Editing a minibinder against a bacterial MPN domain protein

The target is a bacterial MPN domain-containing protein, and the sequence used here may cover just one domain of it.

Target sequence: MVAEGPEVVSYGSDAISPEAAYACLRPVLDDRPTEEFWVLLLDGRHRVLGLAQVTVGTLTASLVHPREVFGPAIRLGAAGLIVAHNHPSGDPEPSTEDLEVTRRLLEVGKLVGIPLLDHLVMGDGSFVSLRRRMGF

Starting minibinder, 86 residues: SSIVEILMEYIKEVLERNPRKDLKKVLEELFYDIKEFLEKNGMYISNDLILVVFEVLVSKVARKYFSEEEAEEIIKAAEEVVEKLQ

Structure prediction before any mutation:
Amino acid sequence: MVAEGPEVVSYGSDAISPEAAYACLRPVLDDRPTEEFWVLLLDGRHRVLGLAQVTVGTLTASLVHPREVFGPAIRLGAAGLIVAHNHPSGDPEPSTEDLEVTRRLLEVGKLVGIPLLDHLVMGDGSFVSLRRRMGF
Amino acid sequence: SSIVEILMEYIKEVLERNPRKDLKKVLEELFYDIKEFLEKNGMYISNDLILVVFEVLVSKVARKYFSEEEAEEIIKAAEEVVEKLQ
Repeated sequence: MVAEGPEVVSYGSDAISPEAAYACLRPVLDDRPTEEFWVLLLDGRHRVLGLAQVTVGTLTASLVHPREVFGPAIRLGAAGLIVAHNHPSGDPEPSTEDLEVTRRLLEVGKLVGIPLLDHLVMGDGSFVSLRRRMGF
Repeated sequence: SSIVEILMEYIKEVLERNPRKDLKKVLEELFYDIKEFLEKNGMYISNDLILVVFEVLVSKVARKYFSEEEAEEIIKAAEEVVEKLQ
């Protein structure tokens, strides 16, 4: 049976299922030749409202700005967010910059009531959940 | 959280009292009110991030408590304030 509505990315004993979120994001991030940053927008029951690509500059010159993440969230009425980006190298190990952007998104999310629920760093057939790595 | 609820109620009251033609000035003052509130509560975050908080909360209040037409005007004005203060 193919599900026709939004996928559910969390529940049970874990507030978020990184594996379910990864499955939602693979179609847009697998095999991308450049680094892309995407937002998975969720309703209050953690059902997927949609996916939005965040426009970023070059890898070496730009950081994801929180306005670009929370803009789509407002427009779709999201209750929570998961963000993800790929490493074209295939290595999902997060950079210092990945950790810093995660902290900024966490802070803004708390203050606006649209929490960042996870940040996935996607490699070649693998990922790292920063929620798990950083303990949030 | 209680901070979000406090800020949204304040924003709602300010916007309800000032429905008229000085919307950009009202919103600009509101930005500084939010900044002051956060600082008094021990949250020293960059103006860049406070602008995001401002825009998001104003948009949430506008969509929740005002007509679609009024909300569009408020959100547009908030975007212009963000542009000015960046």

The site is mostly helical. It combines nonpolar target residues (P66, F70, I74, V108, L111, V112) with charged ones (R67, R75, E100, R104, E107), while target loops supply H65, G113 and I114.

All structures and effects here come from a computer model's assessment of the interface, with nothing measured in a lab. Each trial edits the best binder so far, called the template.

1. What do D48T and L49H do together? In binder helix 3, D48 forms a salt bridge with target R104, and L49 rests against target P66 and V108. Prediction: The pair is disfavored by the calculation. The binder can no longer be placed reliably, so its new contacts are unknown. Removing the charge or putting a polar ring on a nonpolar patch could each be responsible.

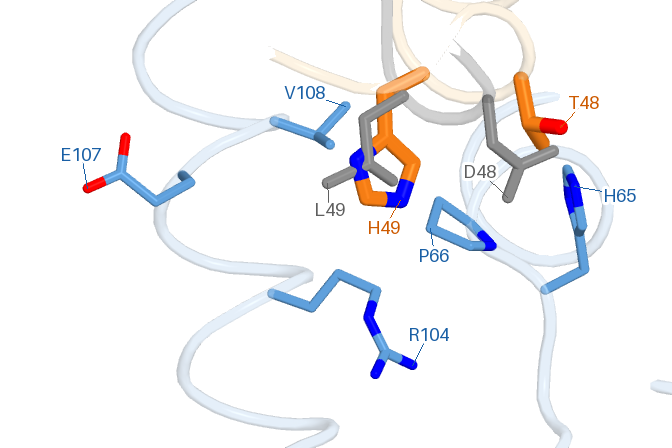
D48T and L49H near target H65, P66, R104, E107 and V108, with old side chains gray, new ones orange and target residues blue. These views use one predicted model apiece and draw its polar contacts as dashes; the text goes by what most predictions agree on, which may be fewer bonds.

2. Does E72Q matter? E72, in binder helix 4, has no consistent contact with the target. Prediction: Binding is expected to stay about the same, and the template is unchanged. The glutamine makes no lasting contact either, probably explaining why the charge is dispensable.

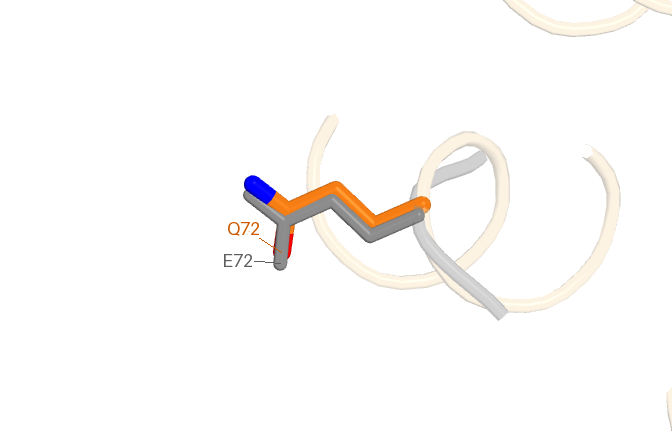
E72Q, with no target residue close enough to draw.

3. How do V56A and R63K fare? In binder helix 3, V56 sits against target I74 and V112, while R63 hydrogen-bonds to the backbone of target I74. Prediction: These edits are predicted to diminish binding. No dependable binding arrangement emerges. Alanine may leave a hydrophobic gap, and lysine may miss the backbone bond, but the effects cannot be separated.

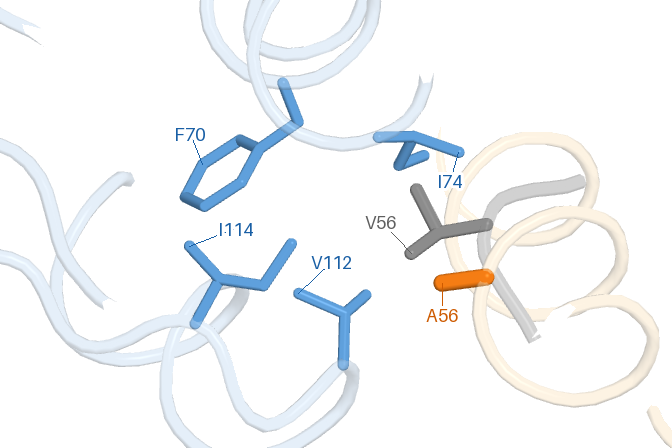
V56A beside target F70, I74, V112 and I114.

4. What about D48L with V56M? Binder D48 pairs with target R104, and binder V56 touches target I74 and V112. Prediction: The result is a predicted loss. The binder's position becomes uncertain. Leucine cannot form a salt bridge, and the longer methionine may fit poorly where valine sits, so either edit could be the cause.

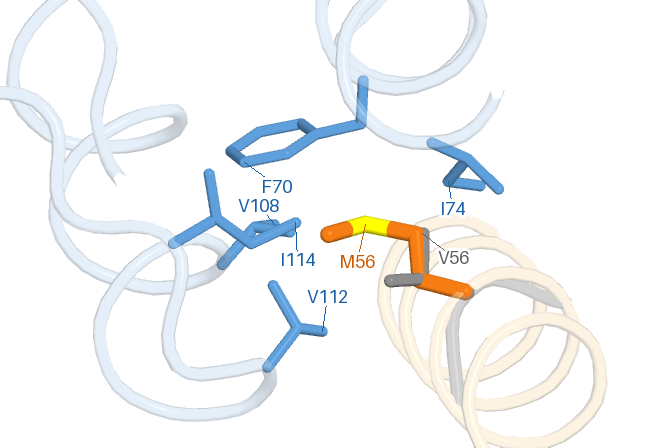
V56M laid onto the template's pose, near target F70, I74, V108, V112 and I114.

5. What happens with E79D? E79, in binder helix 4, only grazes target R67. Prediction: The edit is predicted to be damaging. The model no longer settles on a placement. Aspartate keeps the charge and is just one carbon shorter, and so faint an original contact does not explain the result.

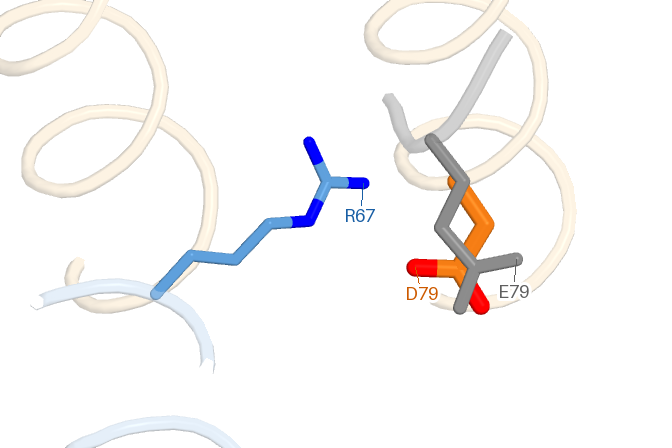
E79D beside target R67.

6. How does the binder respond to V4A and E55L? V4, in binder helix 1, leans on target L111 and V112, while E55, in helix 3, forms a salt bridge with target R67. Prediction: The pair is predicted to be tolerated, with no real change, and is not carried forward. Binder A4 still touches target V112, and binder L55 lies against target R67. Packing along the arginine may compensate for the missing charge pair.

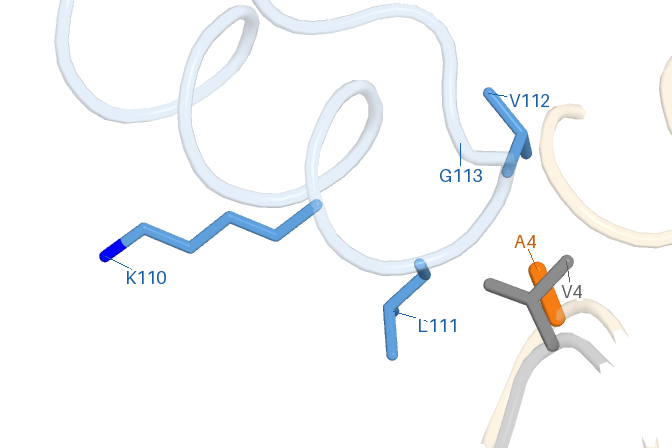
V4A near target K110, L111, V112 and G113.

7. What comes of combining V4L and V53A? These binder valines, in helices 1 and 3, both contact target L111 and V112. Prediction: The calculation favors the pair, and both edits enter the template. Binder L4 now meets target V112, and binder A53 meets target L111. Elsewhere, binder L49, V52 and V82 gain contacts with target R104, V108 and R67, respectively. Redistributing bulk may let the helices settle more snugly, though neither edit can be credited alone.

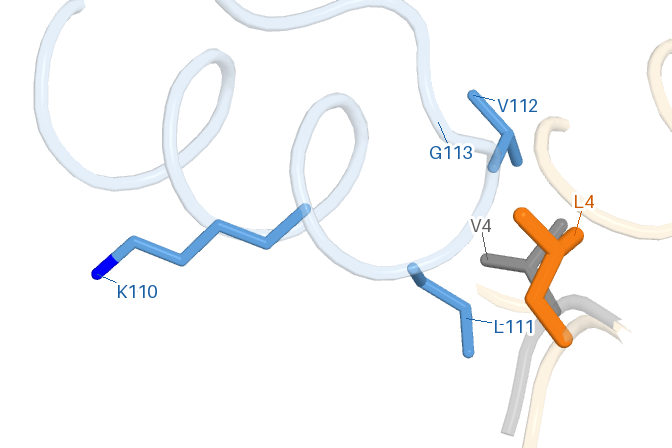
V4L near target K110, L111, V112 and G113.

8. What does S46E do? S46 lies in the binder loop before helix 3 and makes no lasting target contact. Prediction: This is a large predicted gain, and E46 joins the template. The glutamate forms a salt bridge with target R104, already the partner of binder D48. Its length and negative charge probably let it engage an arginine that serine cannot reach.

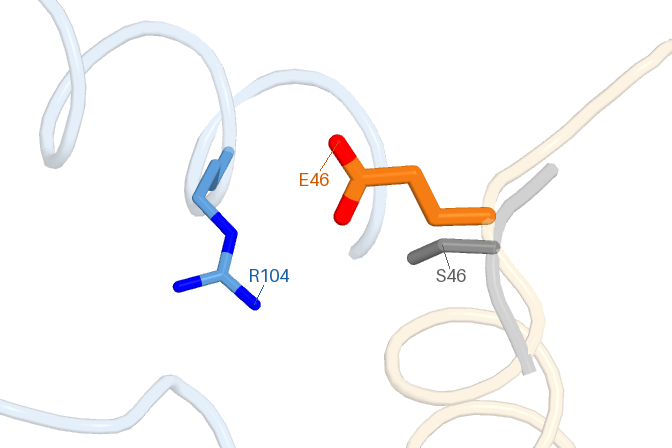
S46E beside target R104.

9. How does I45K play out? I45, in the same binder loop, rests against target E107. Prediction: The edit is predicted to diminish binding sharply. Despite their opposite charges, the lysine only brushes target E107. Binder L49 loses its contact with target P66, and binder V52 loses target F70, although binder E55 adds packing against target R67. The isoleucine's nonpolar bulk may help seat the neighboring helix.

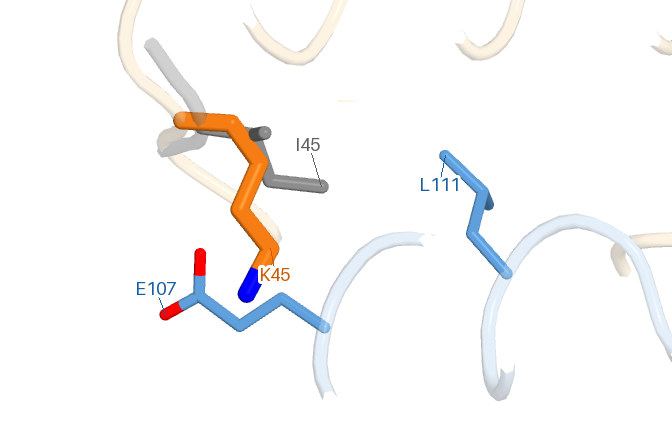
I45K near target E107 and L111.

10. What is the effect of E55Q? Binder E55 forms a salt bridge with target R67. Prediction: The calculation disfavors it. The neutral glutamine gives up that bridge and makes only a glancing contact with target I74. Leucine is tolerated here in trial 6, albeit alongside another edit, so the position may need to engage target R67 through either charge or packing, and glutamine does neither.

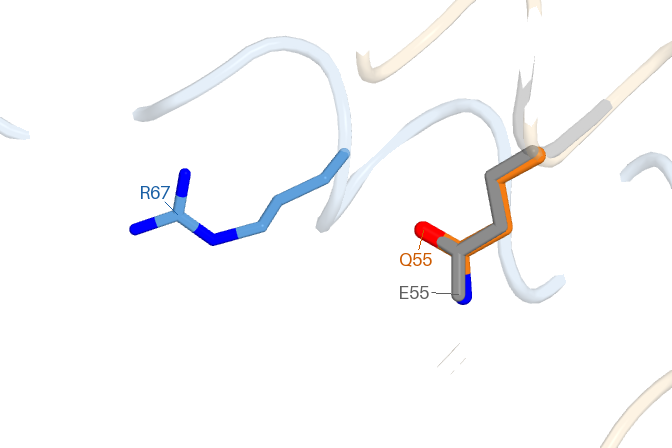
E55Q beside target R67.

11. Where does I45T lead? The binder's loop isoleucine lies against target E107. Prediction: A large predicted loss follows. The threonine does hydrogen-bond to target E107, but it is smaller and more polar. That bond, which must compete with water, probably cannot repay the lost nonpolar packing.

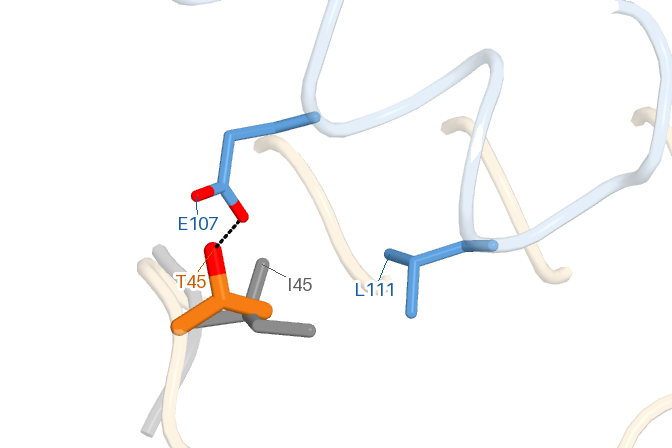
I45T near target E107 and L111.

12. And what of I45L? This again replaces the binder isoleucine that contacts target E107. Prediction: Leucine is predicted to be tolerated, leaving binding about level, and the template keeps I45. The leucine only skims target E107 and L111. Taken with lysine and threonine, this suggests that a bulky hydrophobic side chain matters more here than any particular contact.

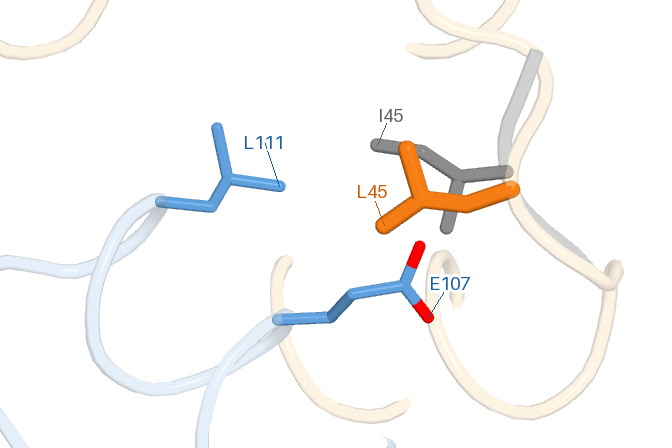
I45L near target E107 and L111.

13. What do E46D and E79K do together? Binder E46 forms a salt bridge with target R104, and binder E79 lightly touches target R67. Prediction: The combination is strongly disfavored by the calculation. Neither new residue holds a consistent target contact. Aspartate may be too short to reach target R104, and lysine may be repelled by target R67, but their shares of the loss are unknown.

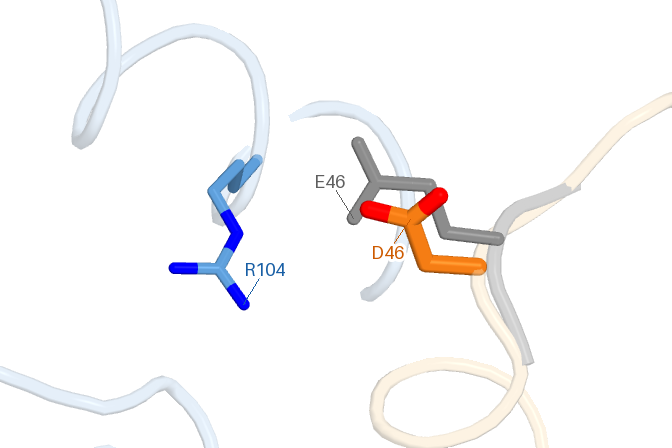
E46D beside target R104.

14. How does L49S fare? L49, in binder helix 3, nestles against target P66, R104 and V108. Prediction: The edit is predicted to be severely damaging. Serine makes only marginal contact with target R104, E107 and V108. Binder D48 loses its salt bridge to target R104, and binder E46 comes close to the like-charged target E107, although binder E83 gains a bridge to target R67. The leucine probably both fills a hydrophobic space and keeps nearby charges aligned.

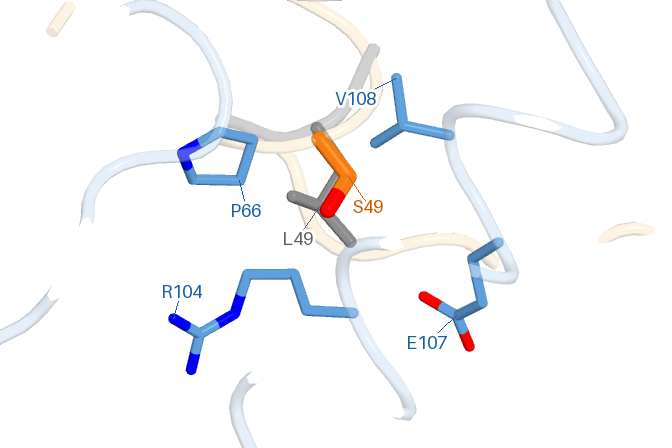
L49S among target P66, R104, E107 and V108.

15. What happens with E83D? E83, in binder helix 4, just brushes target R67. Prediction: The edit is predicted to boost binding, and D83 enters the template. The aspartate forms a salt bridge with target R67, which also gains a backbone hydrogen bond with binder E79 and a hydrogen bond with binder Q86. The shorter acid may hold the arginine where the end of the binder can gather around it.

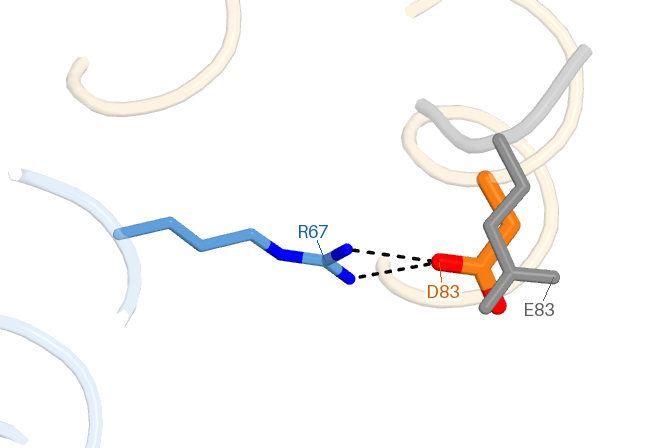
E83D beside target R67.

16. What does A53E change? A53, in binder helix 3, sits against target L111. Prediction: The predicted loss is large, and the template keeps A53. The model finds no trustworthy placement for the binder. Valine and alanine both fit at this position, so the likely problem is a longer, charged side chain pressed into a nonpolar surface.

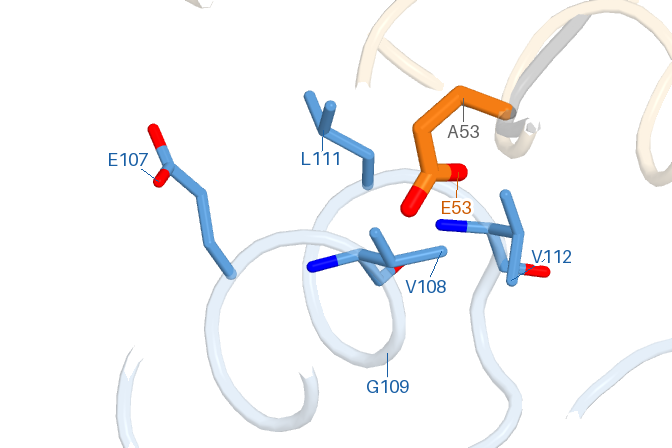
A53E laid onto the template's pose, near target E107, V108, G109, L111 and V112.

The best design is the template from trial 15, carrying V4L, S46E, V53A and E83D. The calculation strongly favors it over the start and models its interface with confidence.

Final sequence: SSILEILMEYIKEVLERNPRKDLKKVLEELFYDIKEFLEKNGMYIENDLILVAFEVLVSKVARKYFSEEEAEEIIKAAEEVVDKLQ

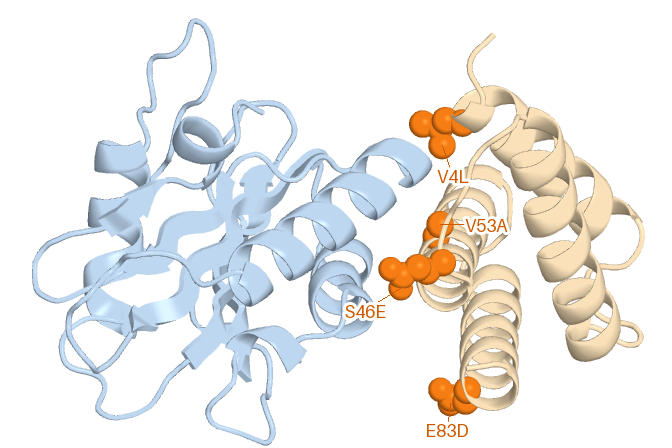
The final complex, with the target pale blue, the binder pale orange and side chains that differ from the start as orange spheres.

For this target, the predictions favor a hydrophobic face on binder helix 3. L49, V52, A53, V56 and L57, helped by L4 from helix 1, cover target P66, F70, I74, V108, L111 and V112. Leucine is preferred at binder position 49, and a small alanine at 53 does well when paired with leucine at 4. Binder loop position 45 calls for nonpolar bulk, either isoleucine or leucine. Binder V52 and L57, along with K60 and its hydrogen bond to the backbone of target V112, are supported only by modelled contacts, since no trial edits them.

Around that face, the predictions favor acids that meet two target arginines. Binder E46 and D48 pair with target R104, while binder E55 and D83 pair with target R67. Length appears to matter as well as charge, with glutamate favored at binder positions 46 and 79 and aspartate at 83.

The predictions argue against lysine or threonine at binder position 45, serine at 49, glutamate at 53 and glutamine at 55. They also suggest caution with binder D48, V56 and R63, although those losses come only from paired edits. Above all, they disfavor trading hydrophobic packing for polar side chains, even where a new hydrogen bond appears.